Nanobody design against ribosomal protein uL29

The target was large ribosomal subunit protein uL29 from the Terrabacteria group, possibly a single domain of it.

Target sequence: MEINEIRKLSNEDIKKKIIEDKEELFKNRLAQSSGTLEKPVVLRQLRKEIARLKTVLTEREMDGEK

Starting nanobody, numbered sequentially along the chain: QVQLVETGGGLVQTGGSLRLSCKASGRAFSILRTGWFRQAPGKERDFVAKIDAGDGSTTYADSVKGRFTISRDNASNMVYLLMNNLKPEDTAVYYCAAIALVYDEGGGSYLAAYWGQGTQVTVSS

All structures and binding outcomes below are computational estimates, and none has been measured.

Step 1. The binder received K50→Y in CDR2 and A113→W in CDR3. K50 had touched target M62, hydrogen-bonded to its backbone and formed a salt bridge with target D63. A113 had rested against target T55 and T58, with a backbone hydrogen bond to T55. Predicted affinity fell sharply, and the starting design remained the parent. No reliable complex emerged. Losing the charge pair or forcing a large ring against the target helix could each have been responsible.

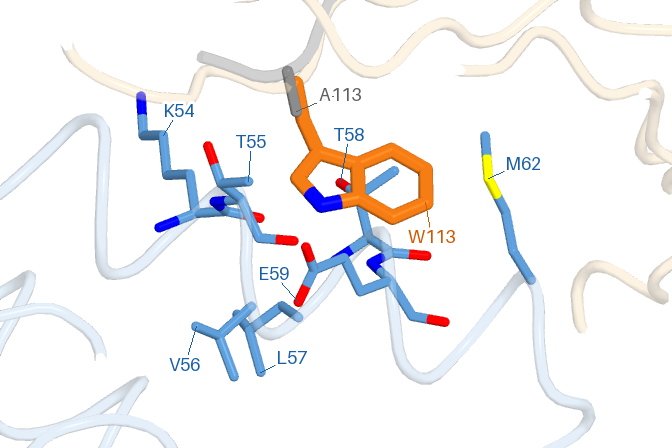
A113→W near target K54, T55 and T58, with the old side chain gray, the new one orange and target residues blue. Here and below, any dashes link polar atoms that lie close in one sampled model; the text goes by what most predictions agree on, which may be fewer bonds.

Step 2. G106→L and A113→M were made together in CDR3. G106 had no lasting target contact, while A113 sat against target T55 and T58. The pair was predicted to impair binding severely and was dropped. The binder could not be placed with confidence. A second bulky replacement of A113 suggested limited room there, although the leucine may also have contributed.

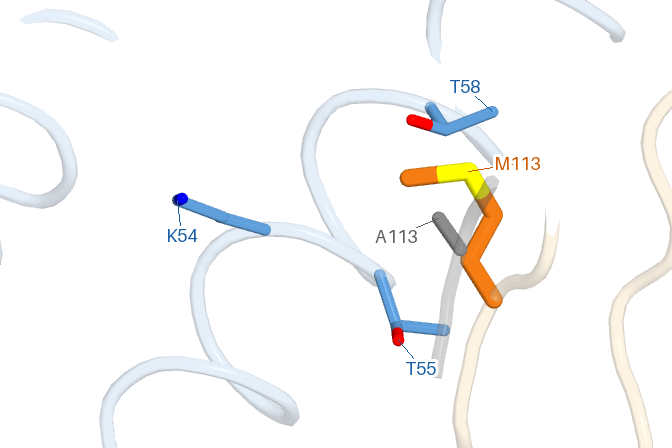
A113→M beside target K54, T55 and T58.

Step 3. Two binder glycines became arginines, G35→R in CDR1 and G106→R in CDR3. G35 had only grazed target M62, and G106 had no regular partner. The modelled interaction got much weaker, so the parent stayed. With no dependable pose, the cause was uncertain. Arginine may have been too large for position 35, or the added positive charge may have suited the partly basic target surface poorly.

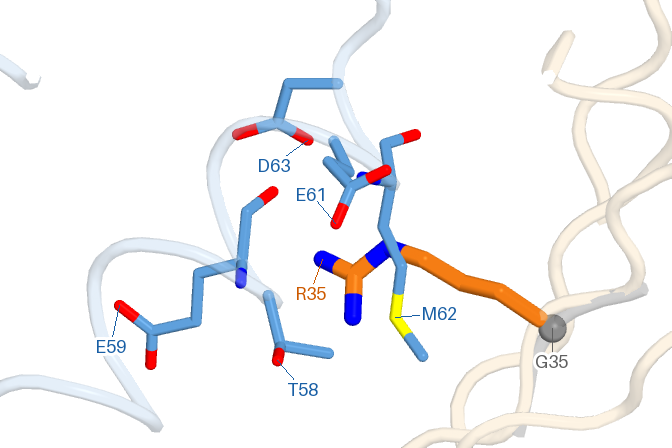
G35→R with target T58, E59, E61, M62 and D63.

Step 4. L111→W and A112→T changed neighbouring CDR3 residues. Both had made backbone hydrogen bonds to target T55, and L111 had also touched target I3. These mutations were expected to reduce affinity and were not kept. Both hydrogen bonds survived, W111 lay against T55 instead of I3, and T112 reached target A51. The contacts gave no clear explanation for the decline.

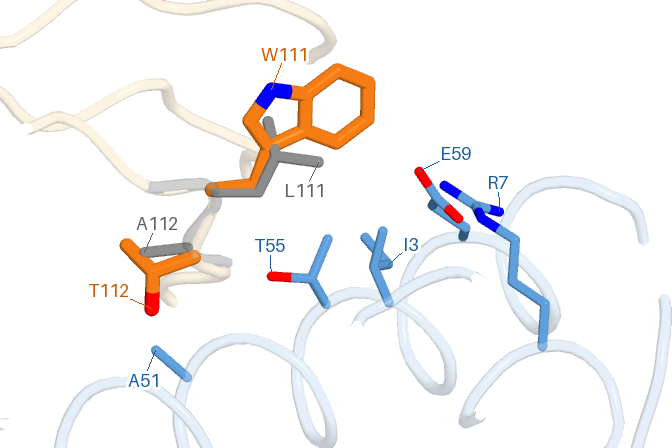
L111→W and A112→T near target I3, A51 and T55.

Step 5. Y110→R replaced a CDR3 tyrosine that had lain against target K48 and A51. Binding was predicted to suffer greatly, and the mutation was discarded. The model found no convincing arrangement of the two proteins. An aromatic ring can cover an alanine and the hydrocarbon part of a lysine, whereas arginine probably fitted less well and brought positive charge close to target K48 and R52.

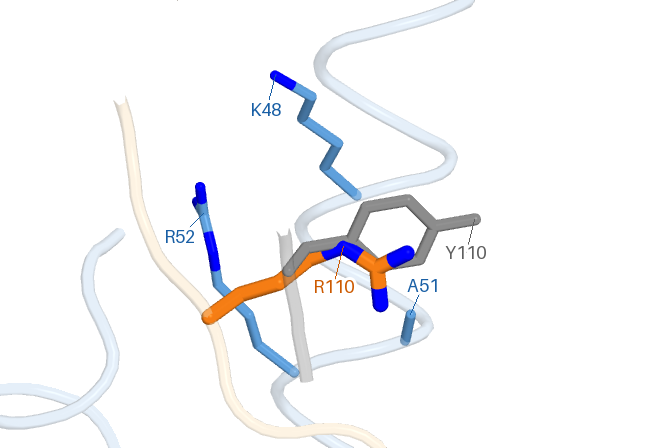
Y110→R beside target K48, A51 and R52.

Step 6. D52→E in CDR2 was combined with A112→D in CDR3. Binder D52 had no consistent target contact, and A112 had offered only its backbone hydrogen bond to target T55. Predicted affinity rose, and this variant became the parent. D112 kept that bond, touched target A51 and formed a salt bridge with target K54. Binder A113 gained contact with K54 but lost its hydrogen bond to T55, and binder I99 moved off T55. Since E52 still had no partner, the new charge pair was the likelier cause, though the mutations were not separated.

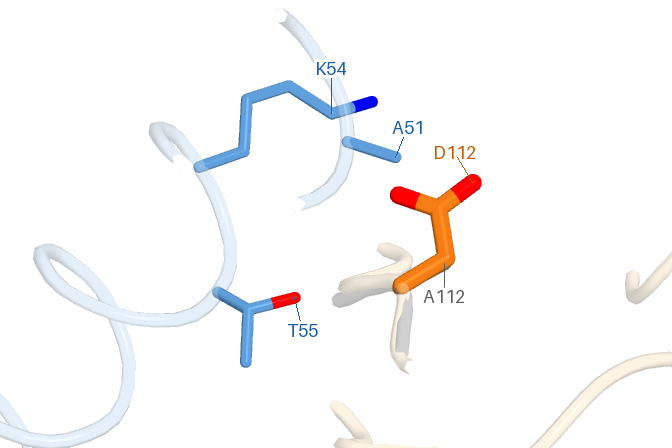
A112→D with target A51, K54 and T55.

Step 7. The next mutations were K50→I in CDR2 and Y110→F in CDR3. K50 had touched target M62 and paired with target D63, while Y110 had covered target K48 and A51. The modelled interaction weakened greatly, and neither was retained. I50 still met M62, but the salt bridge disappeared, as did the contact between binder F47 and M62. F110 preserved the tyrosine's contacts. This pointed toward the loss of the lysine, without excluding a role for the tyrosine hydroxyl.

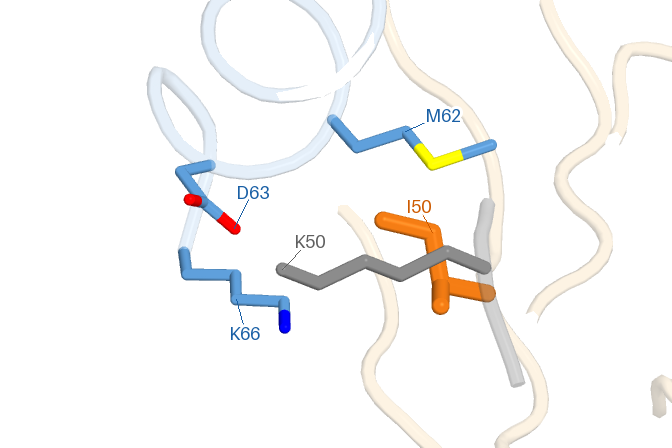
K50→I near target M62, D63 and K66.

Step 8. L32→I in CDR1 accompanied G106→Y in CDR3. Neither original residue had a persistent contact with the target. The combination was predicted to improve binding and was carried forward as the parent. I32 remained out of contact, while Y106 settled against target R44. Aromatic rings often pair well with arginine, but replacing a flexible glycine might also have steadied the loop, and an indirect effect of I32 remained possible.

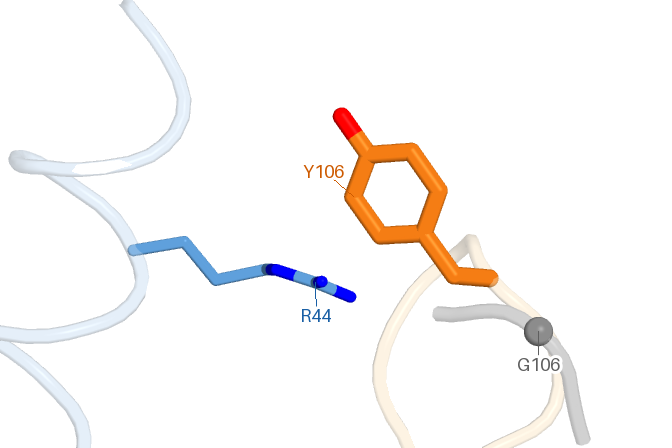
G106→Y beside target R44.

Step 9. CDR3 received L111→W and D112→G. In the parent, both residues had backbone hydrogen bonds to target T55, and L111 also leaned on it. D112 touched target A51 and paired with target K54. Predicted affinity fell, leaving the parent unchanged. W111 touched target I3 and T55 but lost its hydrogen bond, which was the only contact G112 kept. Binder A113 shifted from K54 back toward T55. The missing salt bridge was a plausible cause, although tryptophan at 111 had now appeared in two weaker variants.

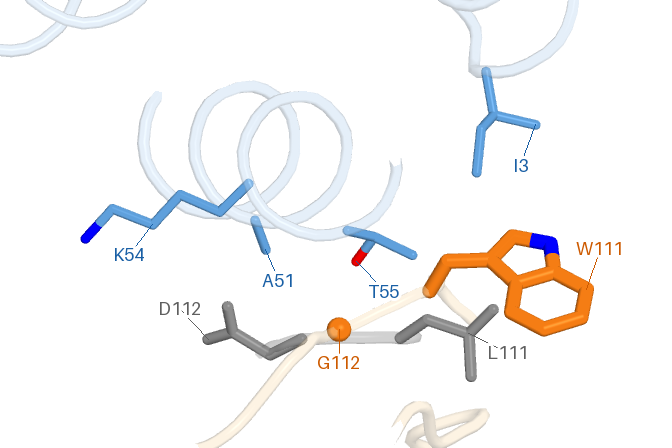
L111→W and D112→G with target I3, A51, K54 and T55.

Step 10. G108→S altered a CDR3 glycine with no stable target contact. It was expected to enhance affinity, and the variant became the new parent. S108 itself only brushed target K48, but its neighbours engaged more closely. Binder D104 added close contact with K48, E105 formed a salt bridge with target R47, and A113 gained a backbone hydrogen bond to target K54. Binder I99 lost contact with target M62. Serine probably acted indirectly, favouring a loop shape that presented the acidic residues to the basic helix.

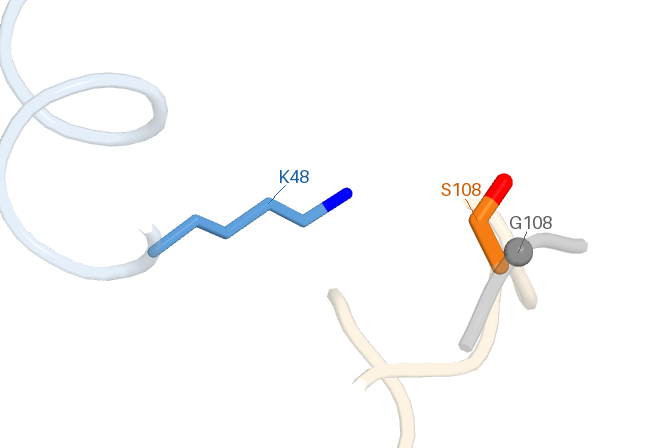
G108→S near target K48.

Step 11. Y106→A removed the CDR3 ring that had rested on target R44. Predicted affinity was essentially unchanged, and the parent kept its tyrosine. A106 hardly reached R44, and binder D104 lost some contact with target K48. The ring therefore seemed dispensable in this background. The gain in step 8 may have owed more to replacing glycine, or to L32→I, than to the aromatic contact.

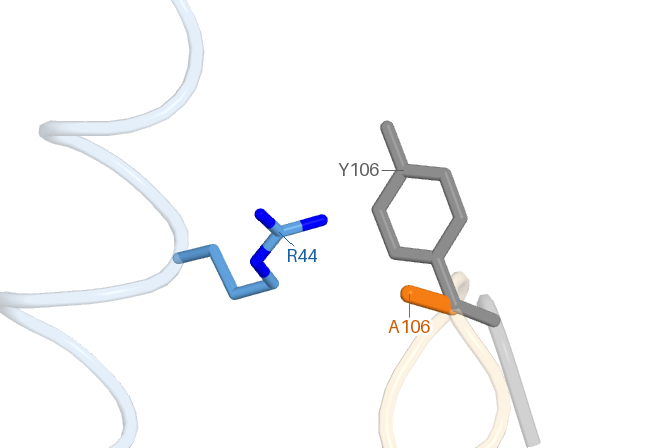
Y106→A beside target R44.

Step 12. D104→M and E105→W replaced two acidic CDR3 residues. D104 had lain against target R44 and K48, forming salt bridges with both, and E105 had paired with target R47. The change was expected to reduce affinity drastically and was rejected. Neither new side chain held a target contact, and binder A113 lost its hydrogen bond to target K54. A salt bridge between binder E44 and target K66 did not compensate. Hydrophobic bulk apparently could not substitute for negative charge opposite this basic patch.

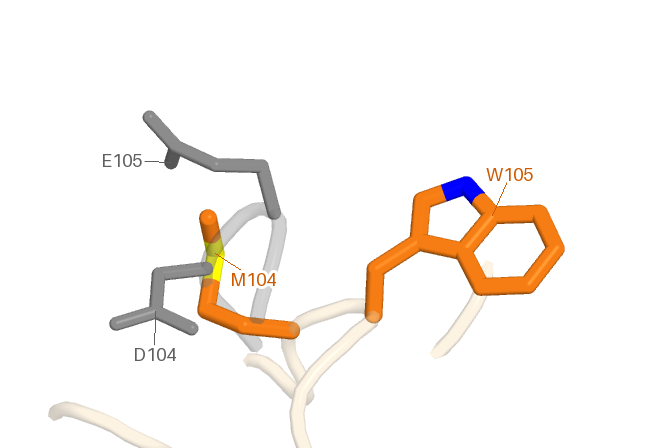
Close-up of the binder mutations D104→M and E105→W.

Step 13. E105→D and A113→G each shortened a CDR3 side chain. E105 had paired with target R47. A113 had nestled against target K54 and T58, with a backbone hydrogen bond to K54. The modelled interaction became far weaker, and the parent stood. No trustworthy pose was obtained. Aspartate may have been too short to reach R47, or glycine may have removed a useful methyl group and loosened the backbone.

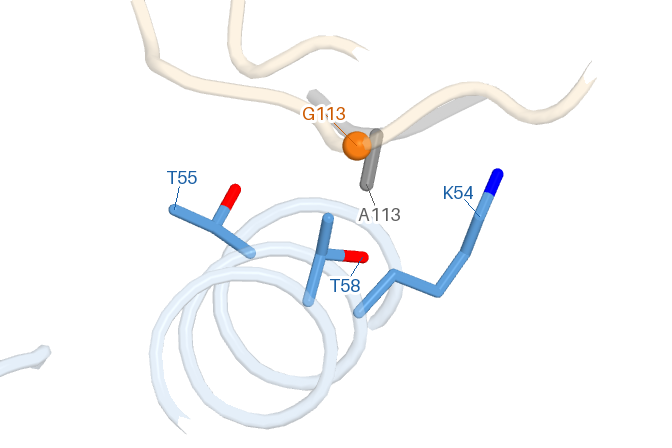
A113→G with target K54, T55 and T58.

Step 14. G35→S in CDR1 was paired with Y110→W in CDR3. G35 had made only marginal contact with target M62, and Y110 had lain over target K48 and A51. Predicted affinity dropped steeply, so both were set aside. The binder's position on the target became uncertain. Either site may have lacked room for a larger residue, but their effects could not be separated.

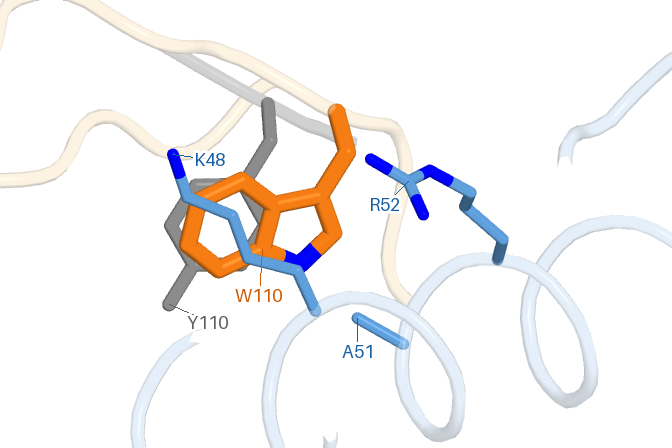
Y110→W near target K48, A51 and R52.

Step 15. D112→N removed a charge from CDR3 while keeping nearly the same shape. D112 had touched target A51, paired with target K54 and made a backbone hydrogen bond to target T55. The mutation was predicted to impair binding and was not adopted. N112 retained only the A51 contact, while binder I99 regained contact with T55. This single substitution supported the inference from steps 6 and 9 that negative charge at 112 mattered.

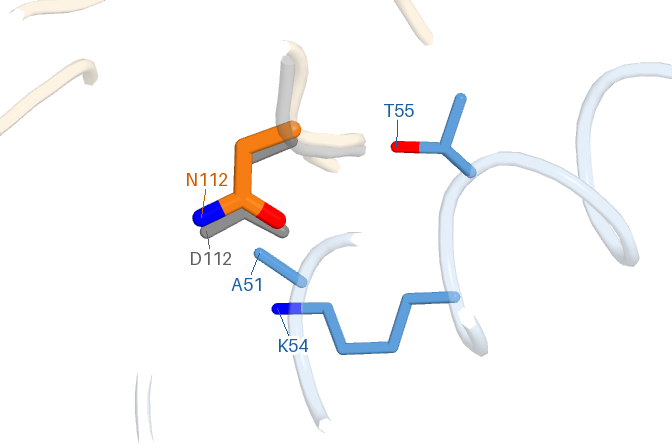
D112→N beside target A51, K54 and T55.

Step 16. R33→H in CDR1 came with Y106→K in CDR3. R33 had rested against target M62, and Y106 against target R44. The modelled interaction got weaker, and the parent was retained. H33 still touched M62, K106 made only glancing contact with R44, and binder I99 picked up target T55. Because alanine had been tolerated at 106, losing the ring was an unlikely explanation. Repulsion between lysine and R44, or a poorer fit of histidine, was more plausible.

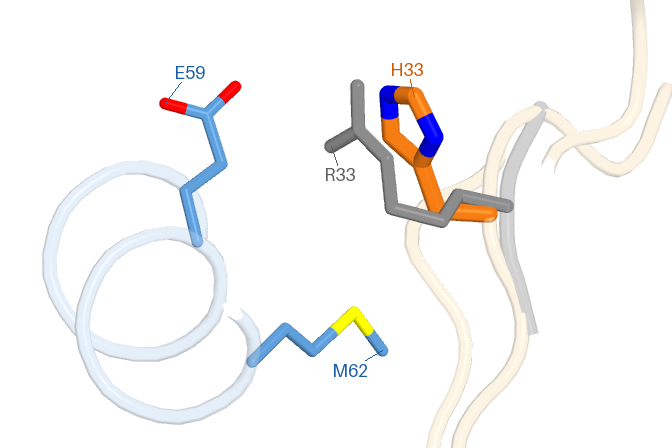
R33→H near target E59 and M62.

Step 17. L111→M exchanged a CDR3 leucine that had touched target T55 and hydrogen-bonded to it through the backbone. No appreciable change in affinity was predicted, and leucine stayed in the parent. M111 reproduced both contacts, suggesting that either medium-sized hydrophobic side chain suited the position.

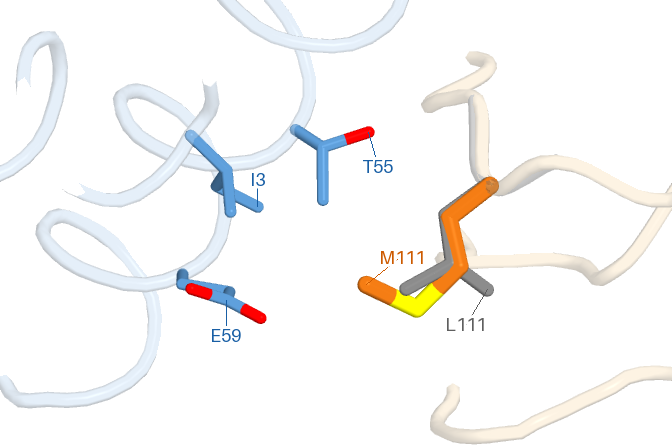
L111→M with target I3, T55 and E59.

Step 18. Y110→D put an acidic residue in place of the CDR3 ring covering target K48 and A51. Predicted affinity fell heavily, and the mutation was left out. D110 scarcely reached target K48 and R52. Binder D104 lost some contact with K48, E105 lost its salt bridge to target R47, and L111 no longer leaned on target T55. Renewed contacts from binder I99 to target M62 and from A113 to T55 did not offset this. With both arginine and aspartate poorly tolerated, position 110 probably needed the ring to seat the loop.

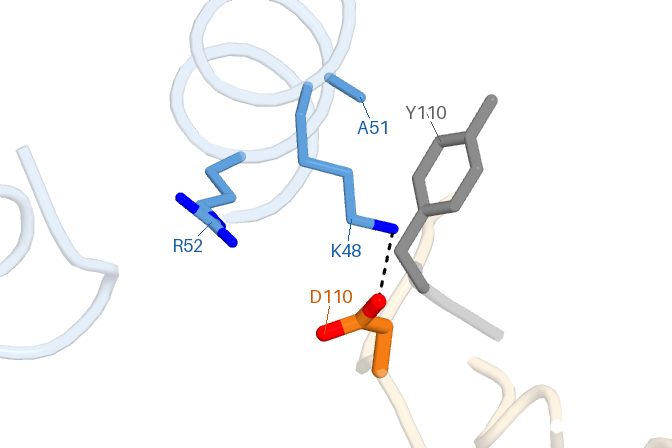
Y110→D beside target K48, A51 and R52.

The best design came from step 10 and carried L32→I, D52→E, G106→Y, G108→S and A112→D. It had a confidently modelled interface and was predicted to bind far better than the starting nanobody.

Final sequence: QVQLVETGGGLVQTGGSLRLSCKASGRAFSIIRTGWFRQAPGKERDFVAKIEAGDGSTTYADSVKGRFTISRDNASNMVYLLMNNLKPEDTAVYYCAAIALVYDEYGSSYLDAYWGQGTQVTVSS

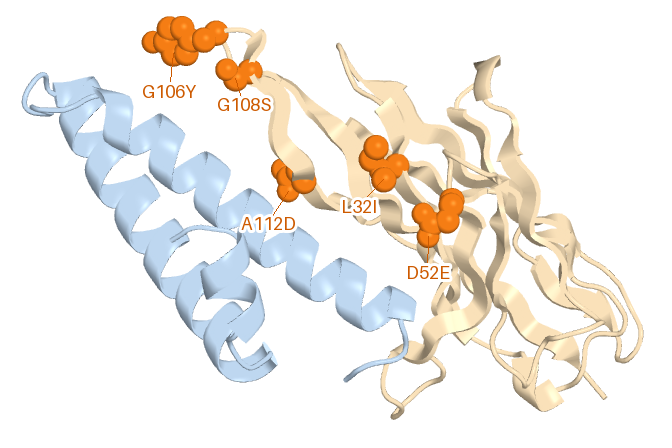
The final complex, with the target pale blue, the binder pale orange and side chains that differ from the start shown as orange spheres.

Against this target, the predictions favoured an acidic CDR3 facing the basic stretch of helix. Binder D104 paired with target R44 and K48, E105 with target R47, and D112 with target K54. Between them, binder Y110 covered target K48 and A51, and serine was preferred to glycine at 108. Position 106 accepted tyrosine or alanine, and 111 accepted leucine or methionine. Alanine at 113 fitted against target K54 and T58, and the backbone of binder residues 111 to 113 hydrogen-bonded to target K54 and T55.

Toward the target's C-terminus, the models favoured nonpolar contact bordered by charge pairs. Binder R33, F37, F47 and K50 surrounded target M62, while I99 and W115 met target T58. Binder K50, R45 and D46 paired with target D63, E61 and K66, respectively. Of these binder positions, only 33 and 50 were varied, so the others were supported by modelled contacts alone.

The predictions argued most directly against a charged residue at binder position 110, neutralising D112, or replacing D104 and E105 together with hydrophobic residues. Replacing K50, resizing A113, enlarging G35, and placing tryptophan at 111 or positive charge at 106 also accompanied weaker predicted binding, although each was tested only alongside another mutation.